Scientist: The target is a Uma2 family endonuclease from Thiothrix, possibly a single domain of it.

Target sequence: MSAATLPNTASEPEEKLITADELFAMADTSGFELIRGQLHPMPPTGYEHGETESDIAFCLKSFVRQQNLGKVMTGEVGMYIRRAPDSVRAADVLFISHQRLQQVQSKSYLDVAPELVVEVLSPRDSWVDMAEKLEDYFSIGVVQVWFANPRNKTLQVFTSVTDSVLLRGEERVPTIPFLPGFTLNVSDIYN

Starting minibinder: MRLVDIMRNAGDPGKPEEIIKALAQDEKLRKVFLDFMDDHYDYNDDEDSDAYKFYKKAKKKFLK

This is the structural model for those sequences.
Amino acid sequence: MSAATLPNTASEPEEKLITADELFAMADTSGFELIRGQLHPMPPTGYEHGETESDIAFCLKSFVRQQNLGKVMTGEVGMYIRRAPDSVRAADVLFISHQRLQQVQSKSYLDVAPELVVEVLSPRDSWVDMAEKLEDYFSIGVVQVWFANPRNKTLQVFTSVTDSVLLRGEERVPTIPFLPGFTLNVSDIYN
Amino acid sequence: MRLVDIMRNAGDPGKPEEIIKALAQDEKLRKVFLDFMDDHYDYNDDEDSDAYKFYKKAKKKFLK
């Protein structure tokens, strides 16, 4: 009985689509994203994923607080992506400037895109899912998307769906216009 | 052609040639695709998938 949090019929591709308002109103919604009206589970992550996420957040937050540029958030913060059918994504790490944060009107998920979204890859991520995330984030006005791969100890920095650099080792993230003066070698996030 | 369309259709019969042509005509899309797949493939280890087979074909054609 404890395994029946969702009926088996909810796991099938069907006509029953869930809205973002329904997701937010659900009593036990932590651990799900909403992708085109369907709930997608986000089970607990491995410890290397958590370590990498924490290192990236620390590097960003240390700089952002010192320079008072905005906020760095973790904890699977939801972002509205689209309506009809609804999508809500939960980012591993994000940076949002004070300017963008002032425009938020929602009391729940972000209704204004952050400038930076970081996704730390896990063993079960598929390349289709990753490409869909990339399209989703840029579609709402995210400026950069980072994919951090703990297995390969790499960082892929996207400035658009078709413009990226893949970095490793002592290579440095290119200058970030919305984080002036921020520097990061890829080795800094993979101690 | 969008990156996500490439990823969804890499193993679909009749699609590989359209995708190879699109990659040949768009250097930025080609670079992103190859970097994305090179890094992502190692993470997943699925050598028997149609996606892996397509990636190898594309890599051989564009990267020697």

Colleague: All the structures and binding outcomes here are computed, and none has been measured.

Scientist: What does M37V/H40S do? The binder's Met37 rests on the target's Trp127, and its His40 on Ser126, Trp127 and Met130.

Colleague: The mutant ranks about level with the start, which remains our reference, the best design so far. Val37 still meets Trp127, while Ser40 only grazes the target. Neither large side chain seems essential.

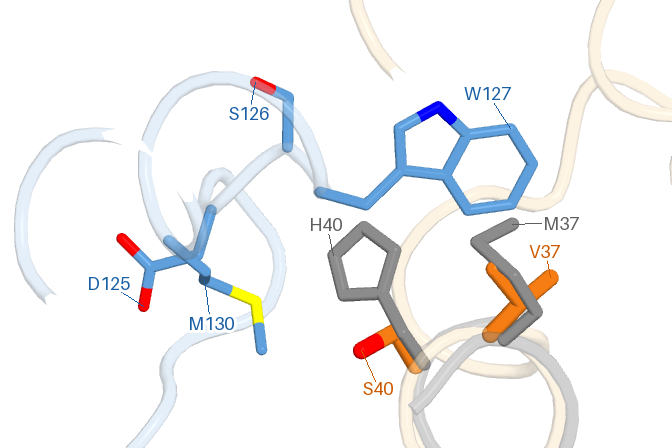
H40S and M37V near the target's Trp127 and Met130, with old side chains gray, new ones orange and target residues blue. These views use one predicted model apiece and draw its polar contacts as dashes; some don't hold up in repeat predictions, and the text doesn't count them.

Scientist: And R8L/A10I/D39K/A51Q? Arg8 pairs with the target's Glu132, Asp39 hydrogen-bonds to Asn149, Asn152 and Thr154, and Ala51 touches Trp127. Ala10 has no steady partner.

Colleague: It ranks far lower, with no reliable placement on the target. A long, positive lysine may not fit the polar site Asp39 occupied, though the other substitutions could also be responsible.

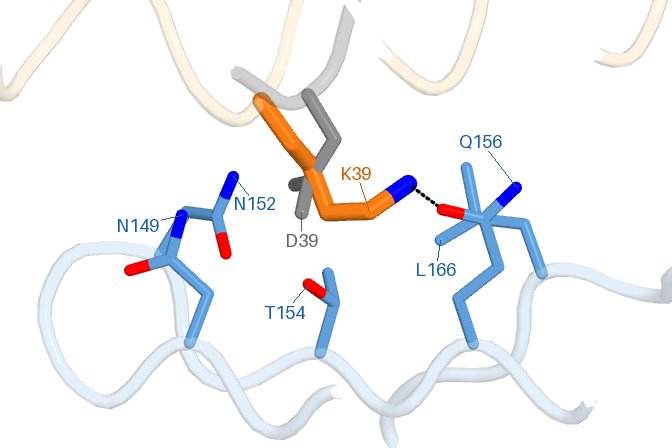
D39K beside the target's Asn149, Asn152 and Thr154.

Scientist: What about K28M/D35N/M37A/A51S? Lys28 lies against the target's Thr162, Asp35 against Leu166, and Met37 and Ala51 against Trp127.

Colleague: The modelled interface deteriorates sharply, leaving no trustworthy pose. Less nonpolar surface around Trp127 is one possible cause.

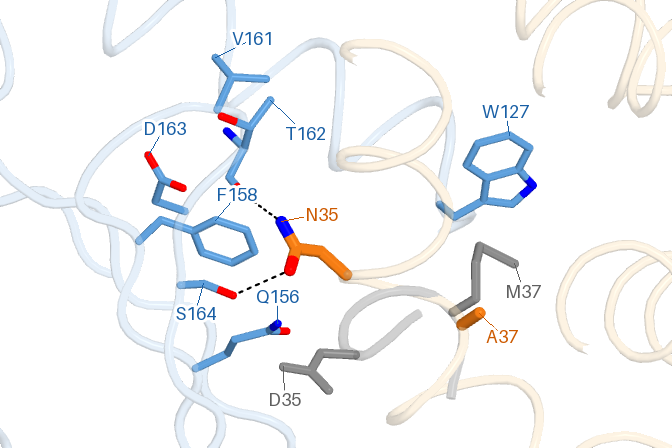
D35N and M37A, with the target's Trp127, Phe158 and Ser164.

Scientist: In R2K/K31A, Arg2 starts with a salt bridge to the target's Glu135, and Lys31 with a hydrogen bond to the Ser164 backbone.

Colleague: That ranks lower. Lys2 hardly reaches Glu135, and Ala31 has no lasting contact. Either loss could matter, and keeping the positive charge doesn't preserve the arginine's salt bridge.

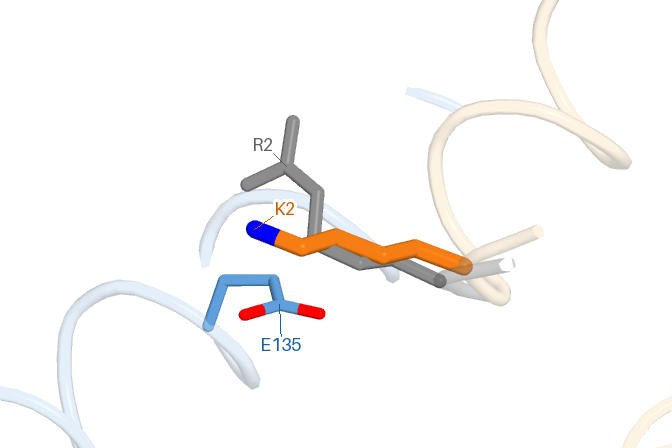
R2K next to the target's Glu135.

Scientist: How does M7H/D35Y/F36K/Y43Q fare? Met7 covers the target's Trp127, Val128 and Ala131, and Asp35 touches Leu166. Phe36 sits among Trp127, Met130, Phe147 and Phe158, and Tyr43 lies along the Leu121 to Pro123 loop.

Colleague: Far lower, and no binding mode emerges with confidence. Putting a charge into Phe36's hydrophobic pocket is a likely cost, although it isn't tested alone.

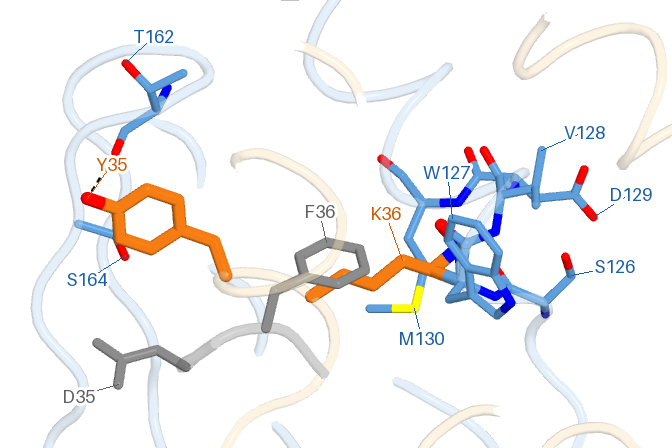
F36K and D35Y, with the target's Trp127, Met130 and Ser164.

Scientist: Take V4Q by itself. Val4, in the binder's first helix, nestles against the target's Ala131, Glu132 and Glu135.

Colleague: The modelled interface deteriorates. Gln4 gains hydrogen bonding to Glu135 but loses the packing on Glu132. A compact nonpolar group probably suits this spot better, since exposed hydrogen bonds must compete with water.

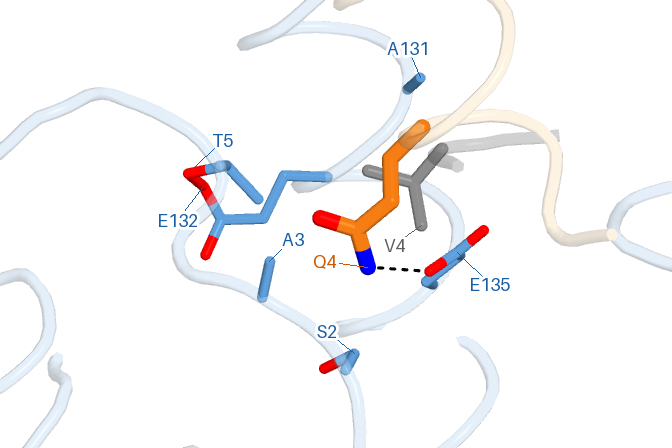
V4Q beside the target's Ala131, Glu132 and Glu135.

Scientist: What of D39N/N44F? Asp39 has its hydrogen bonds around the target's Asn149, and Asn44 just brushes Arg151.

Colleague: This ranks higher and becomes the reference. Asn39 hydrogen-bonds to Thr154 and the backbone of Phe147, while Phe44 packs against Trp127. An amide can donate to a backbone carbonyl, which a charged aspartate cannot, and the ring adds hydrophobic contact. Either could explain the gain.

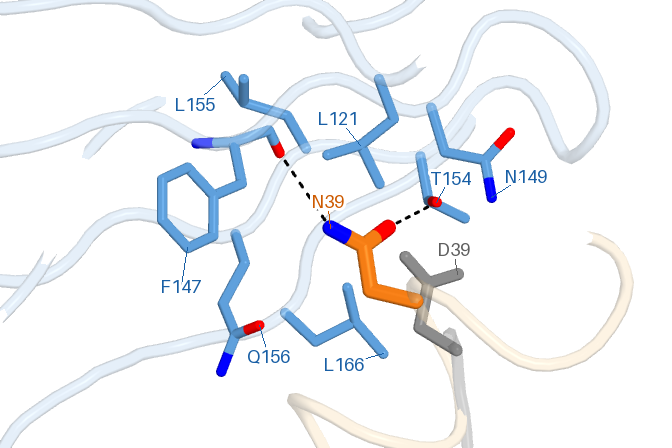
D39N among the target's Phe147, Asn149 and Thr154.

Scientist: Building on that, M7I/Q25E? Met7 contacts the target's Trp127, Val128 and Ala131, while Gln25 has no regular partner.

Colleague: The mutant ranks lower. Ile7 keeps the same neighbours and Glu25 finds none, so the contacts don't explain the drop.

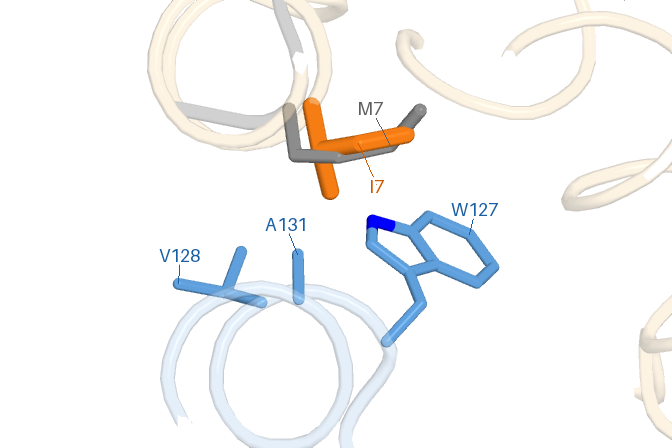
M7I against the target's Trp127, Val128 and Ala131.

Scientist: And K28A/Y43F? In this reference, Lys28 forms a salt bridge with the target's Asp163, and Tyr43 hydrogen-bonds to Asn149 while packing on the Leu121 loop and Arg151.

Colleague: Here the modelled interface deteriorates. Ala28 cannot make the salt bridge, and Phe43 keeps the loop but loses the hydrogen bond and Arg151. The charge, the hydroxyl or both may be useful.

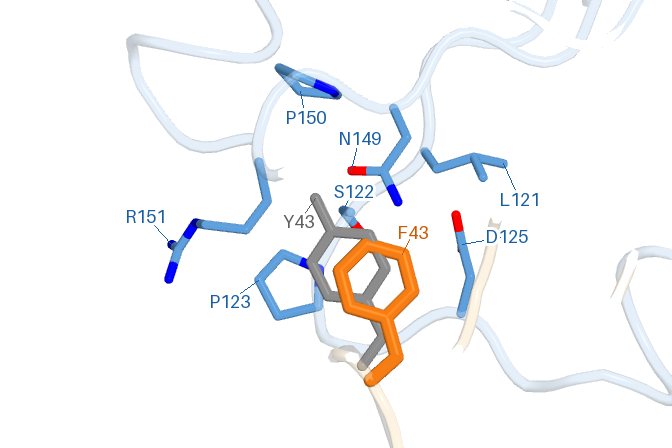
Y43F near the target's Leu121, Pro123, Asn149 and Arg151.

Scientist: K28R/Y52T changes the same partner of the target's Asp163, plus Tyr52, which only skims Trp127.

Colleague: The ranking is essentially unchanged, so the reference stays. Arg28 keeps the salt bridge and Thr52 remains peripheral. Either positive side chain appears to serve at 28.

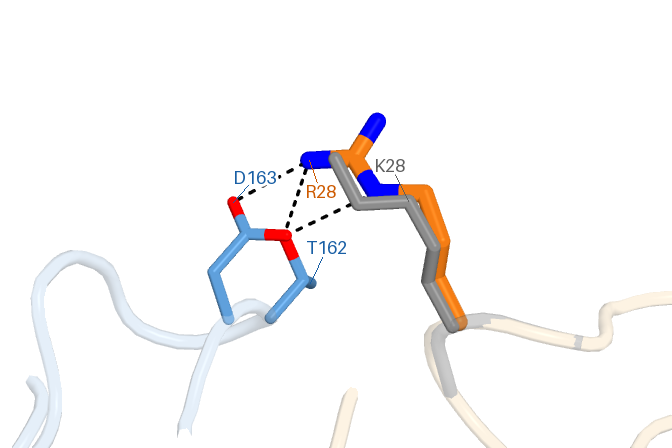
K28R beside the target's Thr162 and Asp163.

Scientist: What happens with M37F/Y41T? Met37 leans on the target's Trp127, and Tyr41 makes no steady contact.

Colleague: It ranks lower. Phe37 still meets Trp127 and Thr41 grazes Asn152, but the binder's Met7 loses Ala131 and packing around Phe158 shifts. The rigid ring may nudge its neighbours, though that is uncertain.

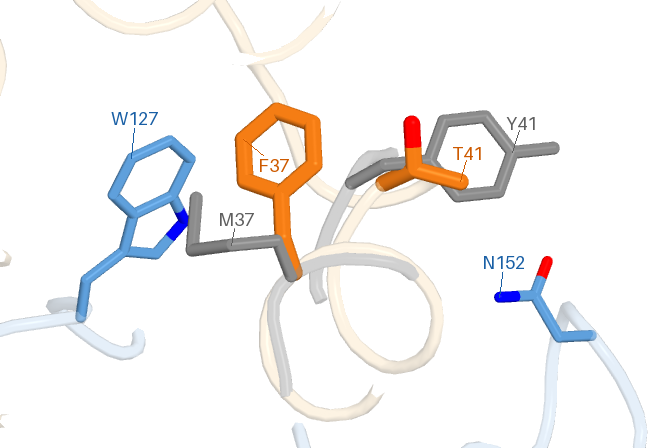
M37F and Y41T, with the target's Trp127 and Asn152.

Scientist: Consider V4T/K28H/D35I/Y43L. Val4 touches the target's Ala131 and nearby glutamates, Lys28 pairs with Asp163, Asp35 meets Leu166, and Tyr43 covers the Leu121 loop.

Colleague: The modelled interface deteriorates severely, and no dependable pose remains. Weakening the charge at 28 while removing the ring at 43 may disturb too many anchors together.

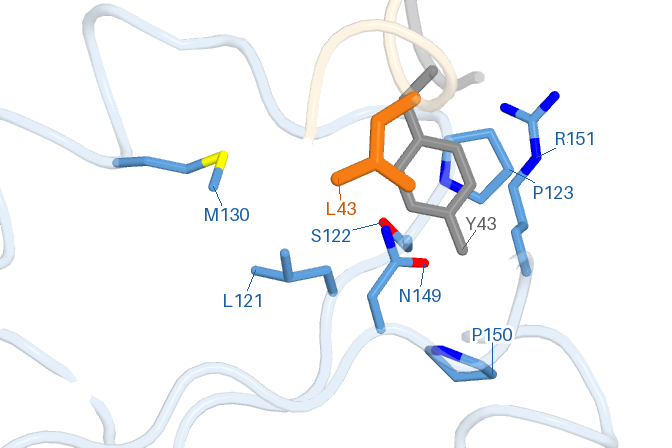
Y43L beside the target's Leu121, Pro123 and Arg151.

Scientist: And R8D/K28M/D35Y/F44L? Arg8 and Lys28 pair with the target's Glu132 and Asp163, Asp35 touches Leu166, and Phe44 meets Trp127.

Colleague: That ranks far lower, without a convincing placement. Neither salt bridge can form, and Asp8 would plausibly repel Glu132, but no single cause is isolated.

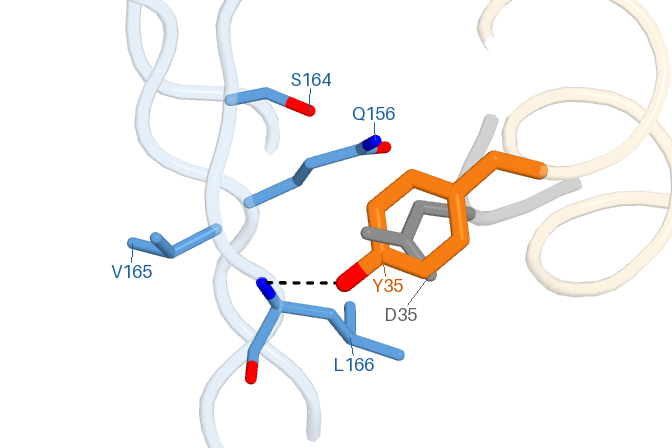
D35Y near the target's Gln156, Ser164 and Leu166.

Scientist: N39D/D42I/Y43S/F44N restores two starting residues. At present Asn39 bonds to the target's Phe147 backbone, Asp42 touches Arg151, Tyr43 lines the Leu121 loop, and Phe44 contacts Trp127.

Colleague: The mutant ranks lower. Asp39 returns to its earlier partners, Ile42 meets Asn152, Ser43 keeps only Arg151, and Asn44 has no stable contact. Losing both rings probably costs useful packing.

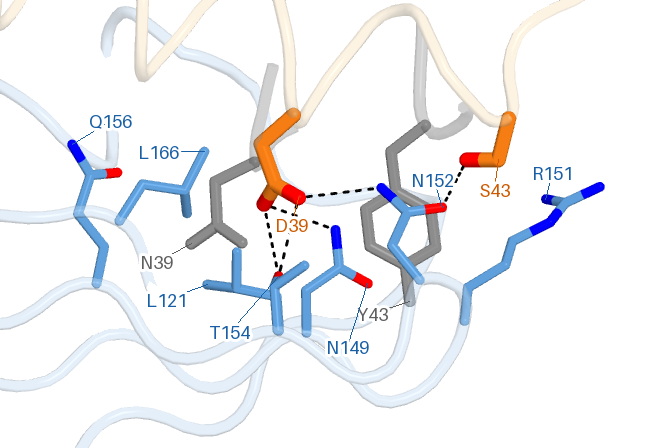
N39D and Y43S, with the target's Leu121, Asn149, Arg151 and Thr154.

Scientist: How about H40T/D45G? His40 now rests on the target's Leu121, and Asp45, in a binder loop, has no consistent partner.

Colleague: The modelled interface improves, making this the reference. Thr40 keeps Leu121 and hydrogen-bonds to Trp127, while Gly45 barely reaches that tryptophan. The binder's Phe44 gains Asp125 and Ser126, and Tyr43 gains Pro150 but loses its bond to Asn149. A smaller residue at 40 or a more flexible loop may let the rings settle closer.

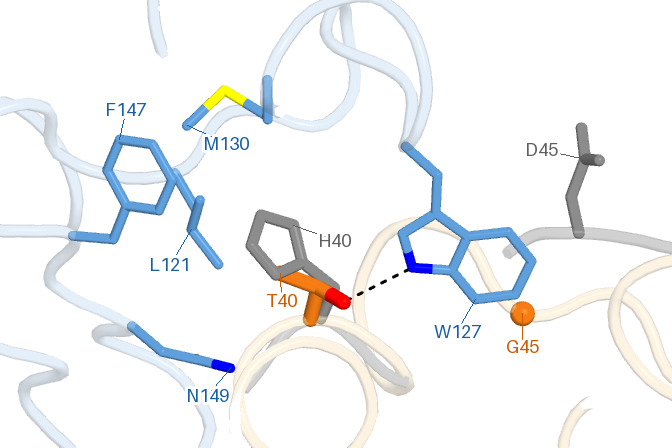
H40T and D45G, with the target's Leu121, Trp127 and Met130.

Scientist: From there, M7I/D42S? Met7 still covers the target's Trp127, Val128 and Ala131. Asp42 contacts Arg151 and hydrogen-bonds to Asn152.

Colleague: It ranks about the same and isn't kept. Ile7 loses Ala131, while Ser42 holds Arg151 and bonds to Asn149 instead of Asn152. A small polar residue may be enough at 42.

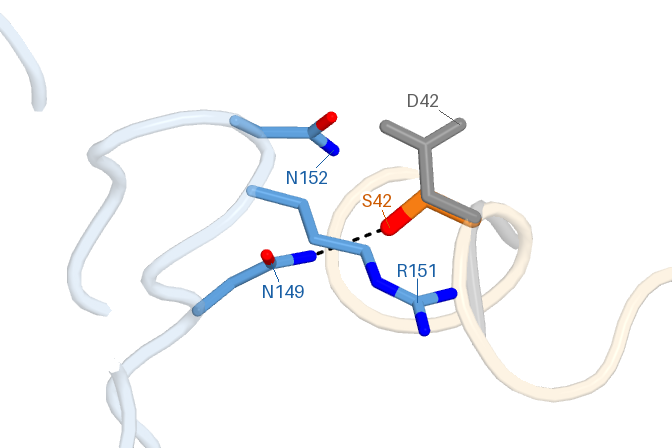
D42S among the target's Asn149, Arg151 and Asn152.

Scientist: What does A10M do alone? Ala10, in the first helix, has no steady contact with the target.

Colleague: It ranks higher and takes over as the reference. Met10 reaches the target's Trp127. Its long, flexible side chain probably buries ring surface that alanine leaves exposed.

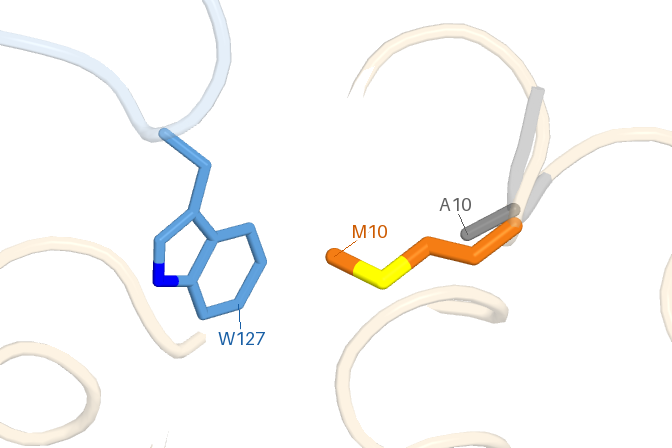
A10M next to the target's Trp127.

Scientist: And M7I/R8Y/P16T/Y41V? Met7 has the same target partners, and Arg8 touches Val128 and pairs with Glu132. Pro16 has no steady contact, and Tyr41 skims Trp127 and Asn152.

Colleague: The modelled interface improves, and these substitutions carry forward. Ile7 keeps Met7's contacts, Tyr8 packs on Val128 and Glu132 and hydrogen-bonds to the latter, and Val41 settles against Trp127. Thr16 makes no steady contact. Positions 8 and 41 are plausible contributors, whereas M7I has appeared in lower, level and higher mutants.

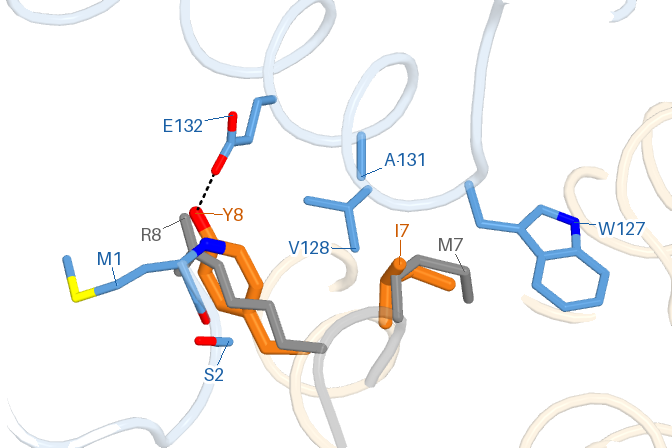
M7I and R8Y, with the target's Trp127, Val128, Ala131 and Glu132.

Scientist: Which design is best overall?

Colleague: That one, carrying M7I/R8Y/A10M/P16T/D39N/H40T/Y41V/N44F/D45G. It ranks far higher than the start, and its predicted interface is confident.

Final minibinder: MRLVDIIYNMGDPGKTEEIIKALAQDEKLRKVFLDFMDNTVDYFGDEDSDAYKFYKKAKKKFLK

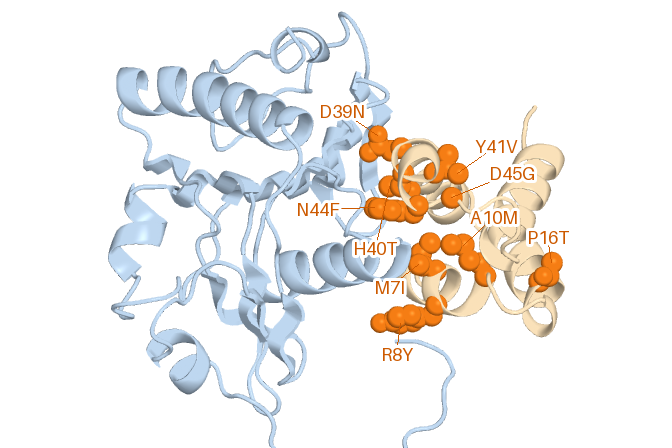
The final complex, with the target pale blue, the binder pale orange and side chains that differ from the start as orange spheres.

Scientist: So what does this target want from a binder?

Colleague: The predictions favor nonpolar side chains around the target's Trp127, supplied by binder positions 7, 10, 36, 37, 41 and 44, with Met10 the one gain shown in isolation. Phe36 also reaches the target's Met130 and Phe147, and Val32 covers Phe158. A compact valine suits position 4, and tyrosine at 43 spans the Leu121 loop and Arg151.

They also favor well-placed polar groups: Asn39 for the target's Phe147 backbone and Thr154, Thr40 for Trp127, and Lys31 for the Ser164 backbone. The target's acidic residues are matched by Arg2 at Glu135, lysine or arginine at 28 for Asp163, and tyrosine or arginine at 8 for Glu132.

Avoid glutamine at 4. On less direct evidence, from combined substitutions, avoid lysine at 36 or 39, an acid at 8, and losing the ring at 43 or the positive charge at 28. Treat Asp35 cautiously too, since every mutant that changes it ranks far lower, though never with that substitution alone.